A nanobody against gammaproteobacterial topoisomerase II

The starting design was a 126-residue nanobody that sat across two neighbouring patches of its target, topoisomerase II from Gammaproteobacteria, possibly represented here by a single domain. All structures and binding effects came from computer models, and none was measured. Residues are numbered sequentially along each chain, without an antibody numbering scheme.

Target sequence: MTTLRIRLELSPAQCLAYYRGVKQAVVARAEDGRTVRFPASELRRFVTPAGVHGSFELRYDDNNKLVSLRRLA

Starting nanobody: QVQLQESGGGLVQAGGSLRLSCAASGNVSNIIAMGWYRQAPGKERELVASIIIDGSTTYADSVKGRFTISRDNAKNTVYLQMNSLKPEDTAVYYCAALKDDSGGDPNYGSGATTYWGQGTQVTVSS

The predicted pose of the binder on its target:
Amino acid sequence: MTTLRIRLELSPAQCLAYYRGVKQAVVARAEDGRTVRFPASELRRFVTPAGVHGSFELRYDDNNKLVSLRRLA
Amino acid sequence: QVQLQESGGGLVQAGGSLRLSCAASGNVSNIIAMGWYRQAPGKERELVASIIIDGSTTYADSVKGRFTISRDNAKNTVYLQMNSLKPEDTAVYYCAALKDDSGGDPNYGSGATTYWGQGTQVTVSS
């Protein structure tokens, strides 16, 4: 089980691109410098009128499958 | 094209409750998220709570357990139930809505529009 922290700063337009399926994956830089990829569908529930902003925790299993994405702050 | 009208603000003692309402009117199709933001004097506007069309919600940590956002889809109205109010909750509360407009064009400004209400004052006295 691997735990990573990322910071997201997505505008409403960027969120809409994910919401409509134009972009299928989110690529972000974790605090430890690793590049992470996860399905854009995981962000849908965090969309707000001003986009998606904040710090998030990702947990991956030993097969690099996303187990959870949750908002930290 | 979308008008947001807040109501329910006012003066309340600490520990009290208020319920805010935000009714959307005009061209209300394809509103995918609605929510509440607040701005206290000298501070930046901050998210309080948001709800998307599938019912998922987001809350600021400072309000979790005290505030509840809900939506009446038939009336295009969102509510913010504010319990256990603290002086720190004093702010102007703004309703906001994200509309997916213009046929799915992902370009900024043509396919994503955020509408804001005029705000309603909430004052919590100690």

One patch was the target's V47–A50 loop. Binder residues A33, Y37, A96, L98 and T114 surrounded its P49, with Y37 hydrogen-bonding to T48 and the A50 backbone, and T114 to the P49 backbone. Nearby, CDR2 reached the target's R44 and R45. The other patch was a helical face bearing P12, A13, L16, Y19 and R20, covered by CDR3 and by I32 of CDR1. Each variant was compared with the parent, the best design up to that point. Edits always refer to the binder.

The first variant combined A97→P, L98→E and D100→T in CDR3, and was predicted to grip the target far more loosely than the parent. It could not be placed reliably. L98 had rested on the target's P12 and P49, a poor setting for a charge, and D100 had formed a salt bridge with R20. Proline could also have distorted the base of the loop, so the cause was unresolved.

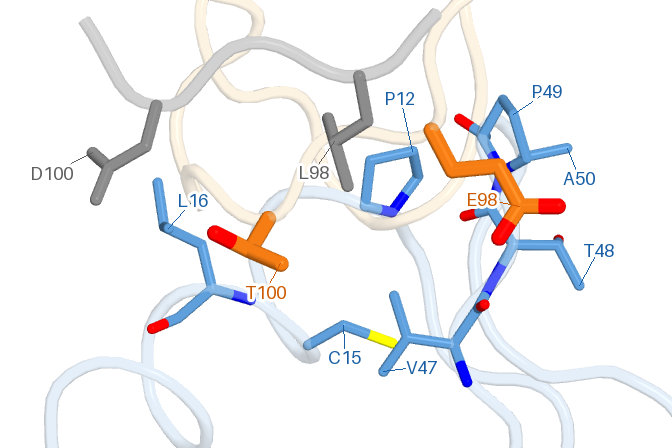
L98→E and D100→T laid onto the parent's pose near target P12, L16 and P49, with old side chains gray, new ones orange and target residues blue. Throughout, dashed lines are the polar contacts of just the one model drawn; the description keeps to bonds found in a majority of the models.

Following S56→Y, T57→I and Y108→D, predicted binding was essentially unaltered. Y56 leaned on the target's R45 as serine had, while I57 lost a faint contact with it. D108 gained a backbone hydrogen bond to R20, and binder D54 formed a salt bridge with R44, but these brought no net benefit.

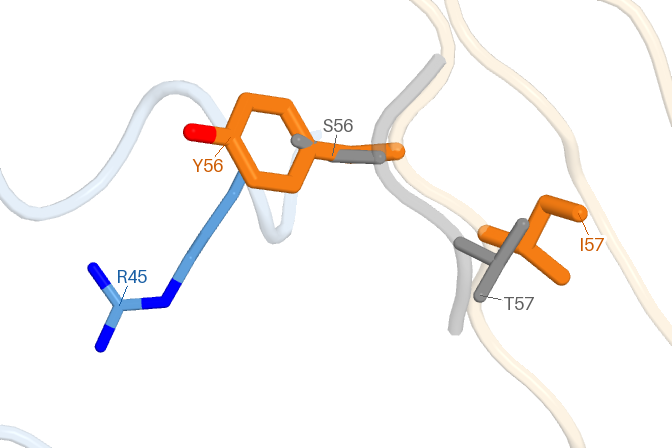
S56→Y and T57→I beside target R45.

A96→T, in CDR3, pushed predicted binding downward. Threonine still touched the target's P49, but framework Y37 lost its contact with that proline and its hydrogen bond to the A50 backbone. A new bond from binder S50 to the V47 backbone did not compensate. The branched side chain probably nudged the target loop out of its seat.

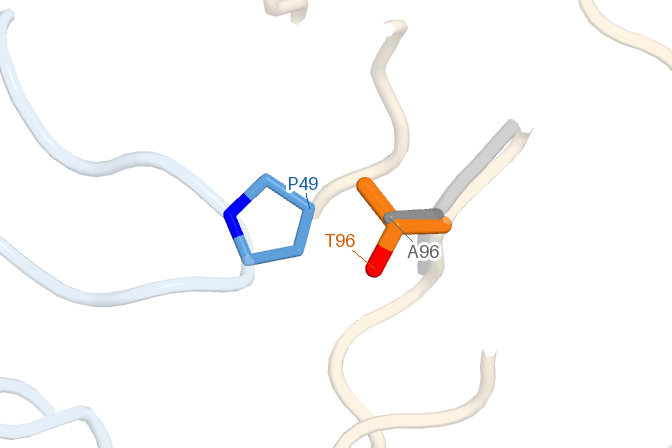
A96→T beside target P49.

In the model, S50→L made binding much weaker. The small CDR2 serine had lain against the target's T48, and with leucine there no dependable complex emerged. Most likely there was too little room.

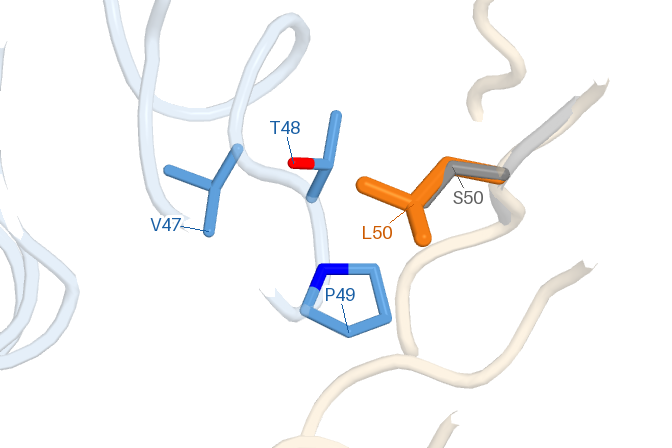
S50→L laid onto the parent's pose, with target V47, T48 and P49.

With Y108→G, the binder was expected to hold the target about as tightly as the parent did. Neither residue made a lasting target contact, so the CDR3 ring seemed dispensable in this parent.

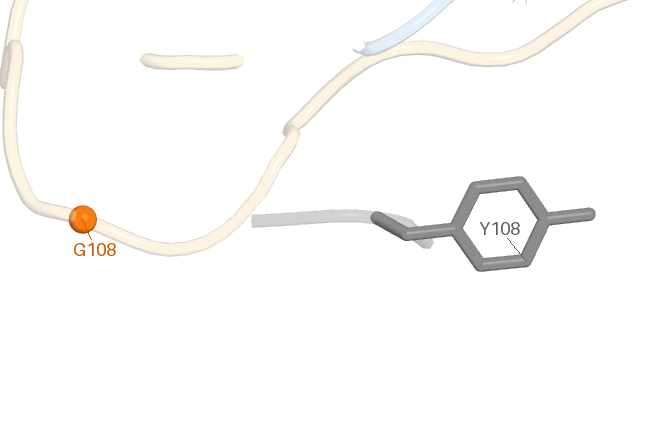
Y108→G with the old binder laid onto the new pose, and no target residue close enough to draw.

After A33→G in CDR1, computed binding was reduced. Alanine had pressed on the target's P49, whereas glycine only grazed it. Binder A112 also lost P12, although Y108 picked up A17. The methyl group apparently helped fill the space around the proline.

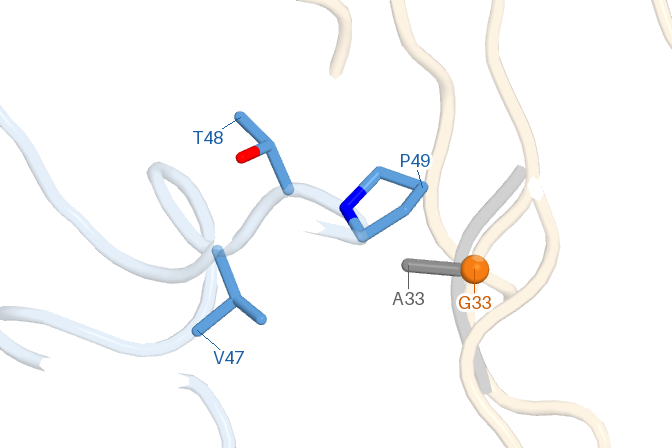
A33→G beside target V47, T48 and P49.

T58→N moved predicted binding neither way. This CDR2 threonine had skimmed the target's R45, F46 and R71. Asparagine hydrogen-bonded to the R45 backbone and lay against F46, perhaps merely replacing interactions with water.

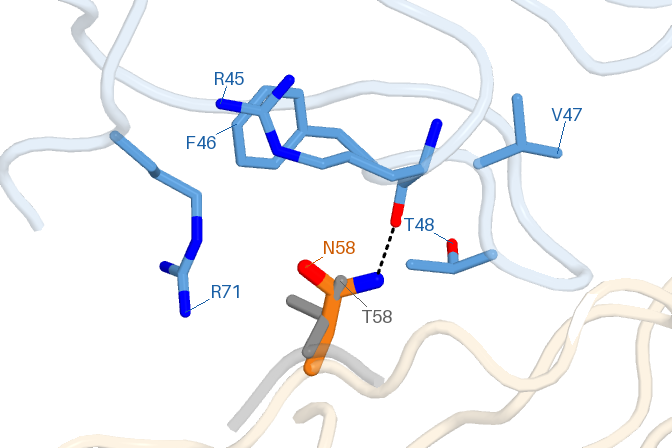
T58→N among target R45, F46, T48 and R71.

By prediction, G35→R made binding far weaker. The glycine had sat just within reach of the target's P49, and the variant had no trustworthy placement. A long, charged side chain probably could not fit where the target loop rested.

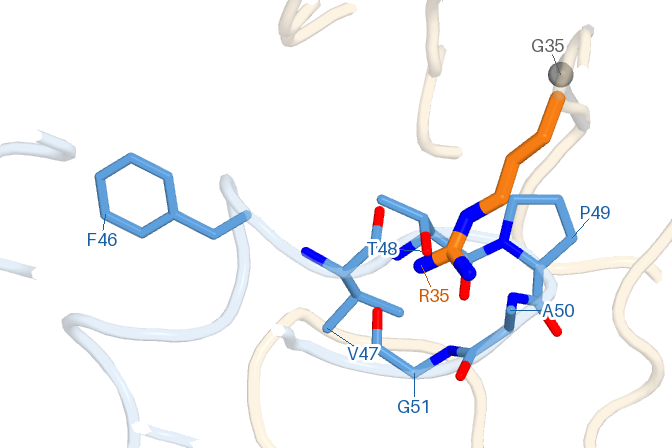
G35→R laid onto the parent's pose, with the target's F46–G51 stretch.

Once A33→F, L98→I, Y108→I and T114→R were made, the modelled grip was much looser. A33, L98 and T114 had all lined the space for the target's P49, and no convincing complex remained. Crowding by phenylalanine or arginine was plausible, though no edit was isolated.

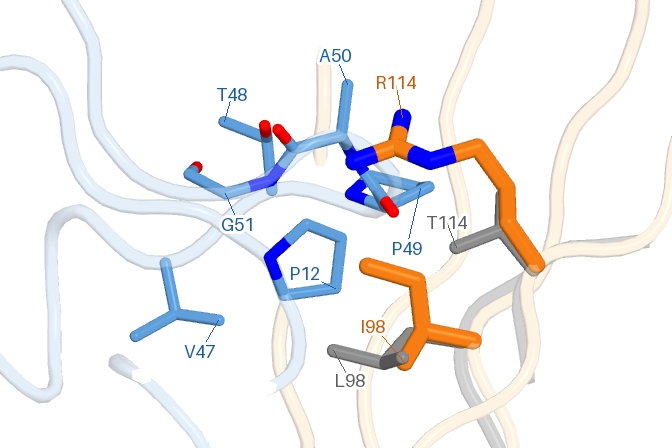
L98→I and T114→R laid onto the parent's pose, near target P12 and P49.

Following M34→F, S56→Q and G111→K, computed binding stayed about level. F34 remained marginal to the target's P49, K111 remained marginal to L16, and Q56 kept the contact with R45. Binder S110 gained L16 while L98 lost P12. These peripheral positions seemed able to take larger side chains.

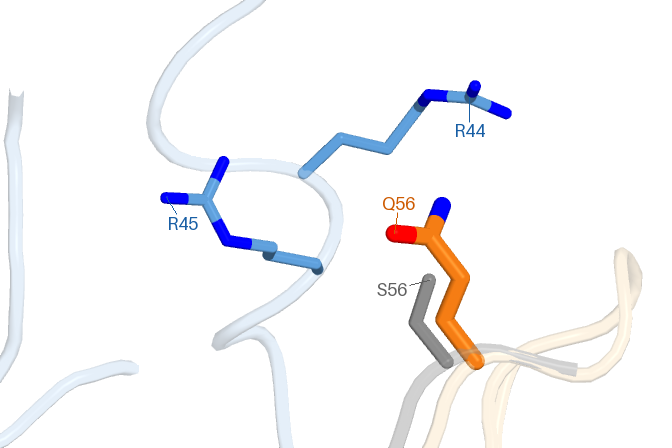
S56→Q beside target R44 and R45.

Together, M34→L, S50→I and P106→D drove predicted binding sharply downward. The model found no reliable arrangement. M34 had only brushed the target's P49, and P106 had no steady contact. Suspicion fell on the added bulk against T48, since leucine alone at position 50 had fared similarly.

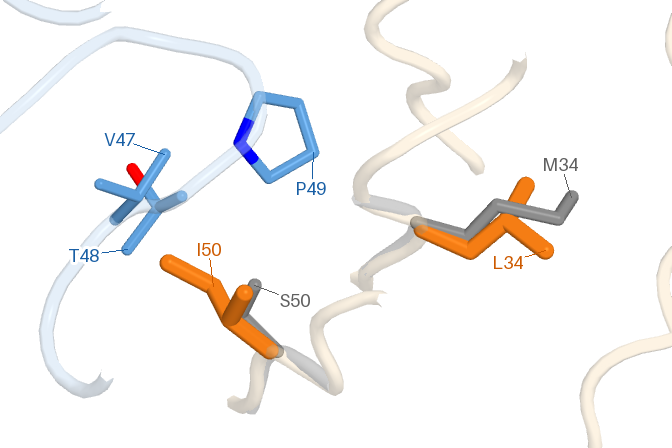
S50→I and M34→L laid onto the parent's pose, with target V47, T48 and P49.

On the computed evidence, D54→Y, S56→W, G104→D and A112→I made binding much weaker. Again the placement was uncertain. D54 and S56 had bordered the target's R44 and R45, the G104 backbone had bonded to R20, and A112 had nestled against P12, A13 and L16. Isoleucine may have crowded that helix, but the other edits could also have contributed.

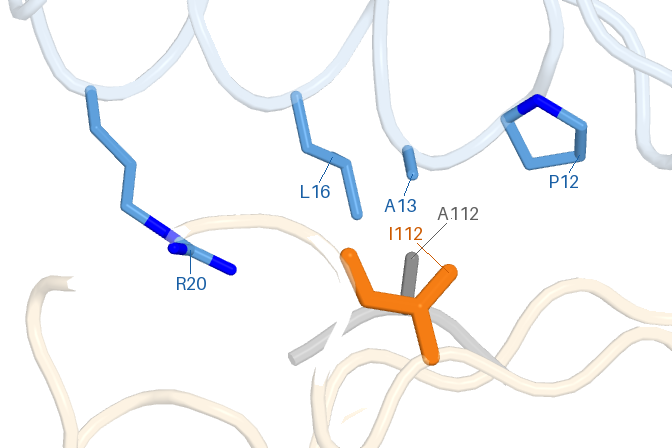
A112→I with target P12, A13, L16 and R20.

With I32→V, A33→I, D100→T and T114→V, the binder was predicted to hold on far more loosely. No credible complex formed in the model. I32 had covered the target's L16 and Y19, and D100 had paired with R20. Beside P49, I33 added bulk and V114 lacked threonine's hydrogen-bonding hydroxyl, either of which might have unseated the loop.

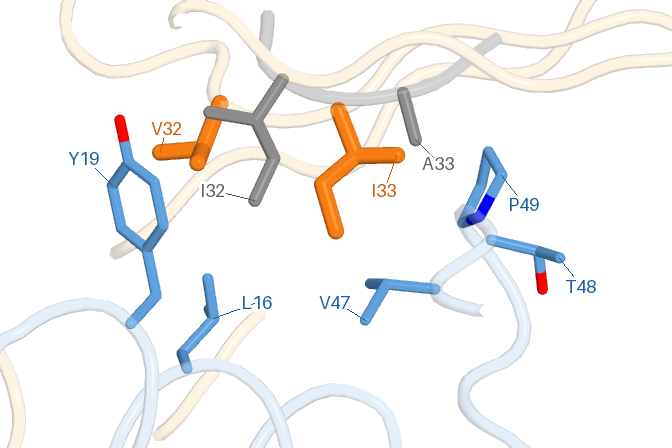
A33→I and I32→V with target L16, Y19 and V47–P49.

After D100→I, S102→M and G109→D in CDR3, predicted binding was enhanced, and this variant became the parent. I100 gave up the salt bridge to the target's R20 but covered both L16 and Y19. M102 reached Y19, where serine had made no steady contact, and the backbone of binder D101 bonded to R20. D109 had no lasting partner in this model. Binder L47, I52 and A112 lost contacts with T48, R44 and A13, respectively. Better nonpolar coverage of the helix probably outweighed the losses, although the credit belonged to the set.

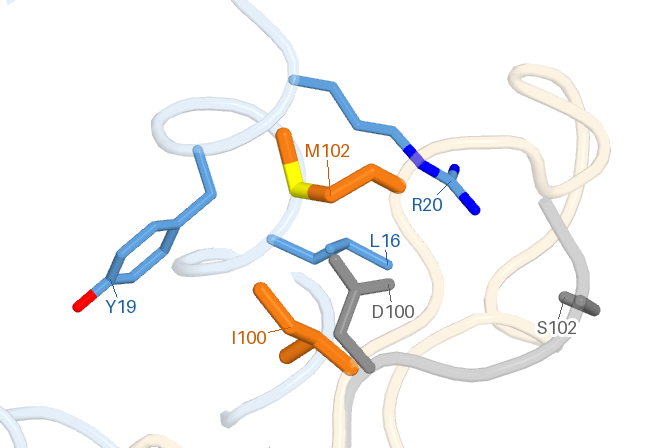
D100→I and S102→M with target L16, Y19 and R20.

S56→N left predicted binding basically where it was. Asparagine lay against the target's R45, as serine, tyrosine and glutamine had, and the parent was kept.

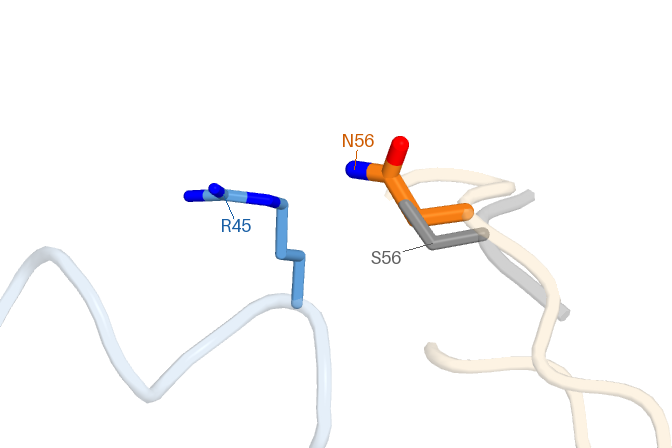
S56→N beside target R45.

In the model, I52→T made binding stronger, and it was carried forward. In the parent, this CDR2 isoleucine had touched the target's R45 and V47. Threonine kept only R45, and binder A33 lost its contact with P49. The contacts did not explain the gain, though a polar residue may have suited the arginine's surroundings better.

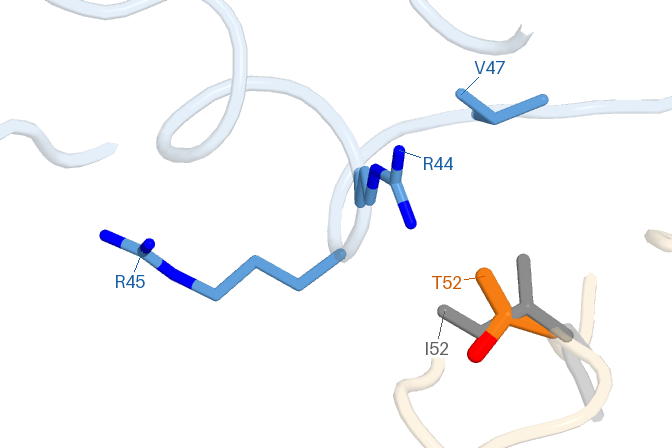
I52→T with target R44, R45 and V47.

Once I32→G, Y108→F, D109→N and A112→G were made, the expected grip was far looser. The variant could not be positioned with confidence. In the current parent, I32 touched the target's Y19, the Y108 backbone bonded to R20, D109 lay against A13, and A112 met P12 and L16. The glycines removed nonpolar surface facing the helix and may also have loosened their loops.

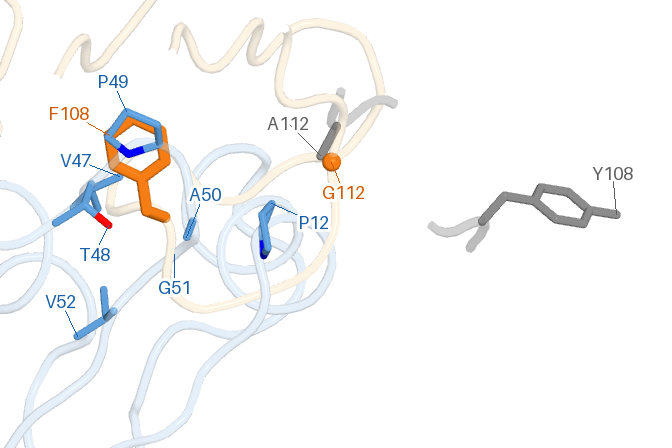
A112→G and Y108→F laid onto the parent's pose, with target P12 and V47–V52.

Following I32→V, T52→E, I53→R and S56→N, computed binding was enhanced, and these edits were kept. V32 retained the target's Y19, and R53 just reached it, where isoleucine had no steady contact. E52 and N56 both stayed against R45. Binder D109 now formed a salt bridge with R20, while M102 lost Y19 and A112 lost L16. Glutamate plausibly suited the basic patch, although it made no salt bridge there. S56→N had been neutral alone in an earlier parent, and the other edits could not be separated.

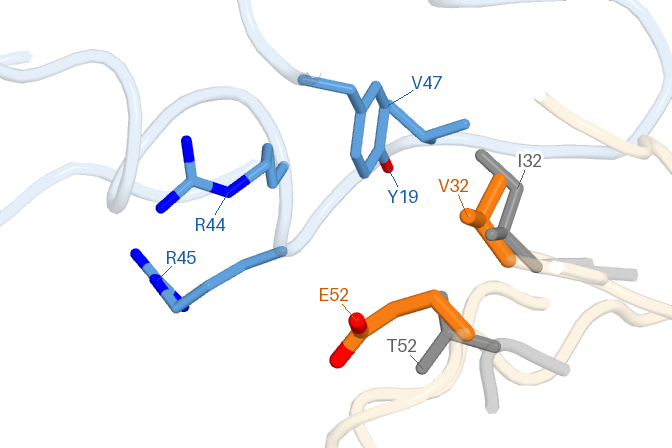
T52→E and I32→V with target Y19, R44, R45 and V47.

That variant was the best overall, with a confidently modelled interface and far stronger predicted binding than the start. Its accumulated edits were I32→V, I52→E, I53→R, S56→N, D100→I, S102→M and G109→D.

Final nanobody: QVQLQESGGGLVQAGGSLRLSCAASGNVSNIVAMGWYRQAPGKERELVASIERDGNTTYADSVKGRFTISRDNAKNTVYLQMNSLKPEDTAVYYCAALKIDMGGDPNYDSGATTYWGQGTQVTVSS

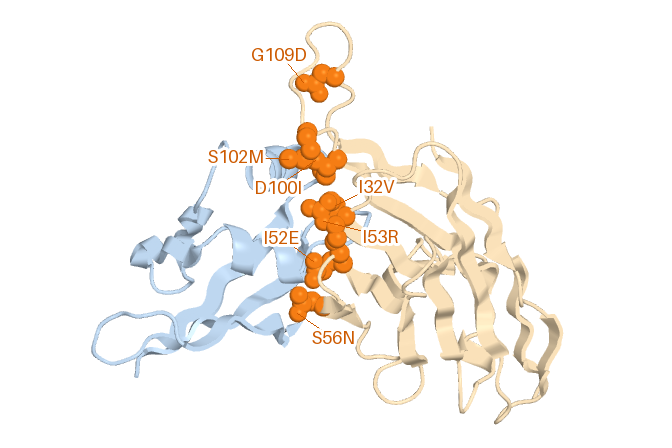
The final complex, with the target pale blue, the binder pale orange and side chains that differ from the start as orange spheres.

The predictions favored a close, largely unchanged seat for the target's T48–A50 loop. On the binder, that meant alanine at 33 and 96, little bulk at 35 and 50, nonpolar L98, and the hydrogen-bonding hydroxyls of Y37 and T114. Enlarging 35, 50 or 96 was unfavorable, as was trimming 33 to glycine. Against the target's L16 and Y19, the models favored aliphatic side chains at binder positions 32 and 100, with alanine retained at 112 beside P12. The target's R20 was met by the D101 backbone and acidic D109. Near its R45, polar or acidic residues were favored at binder position 52, while 56 accepted several kinds of side chain. Extra hydrogen bonds at the rim did not by themselves improve predicted binding, and the main thing to avoid was bulk or buried charge around the target's P49.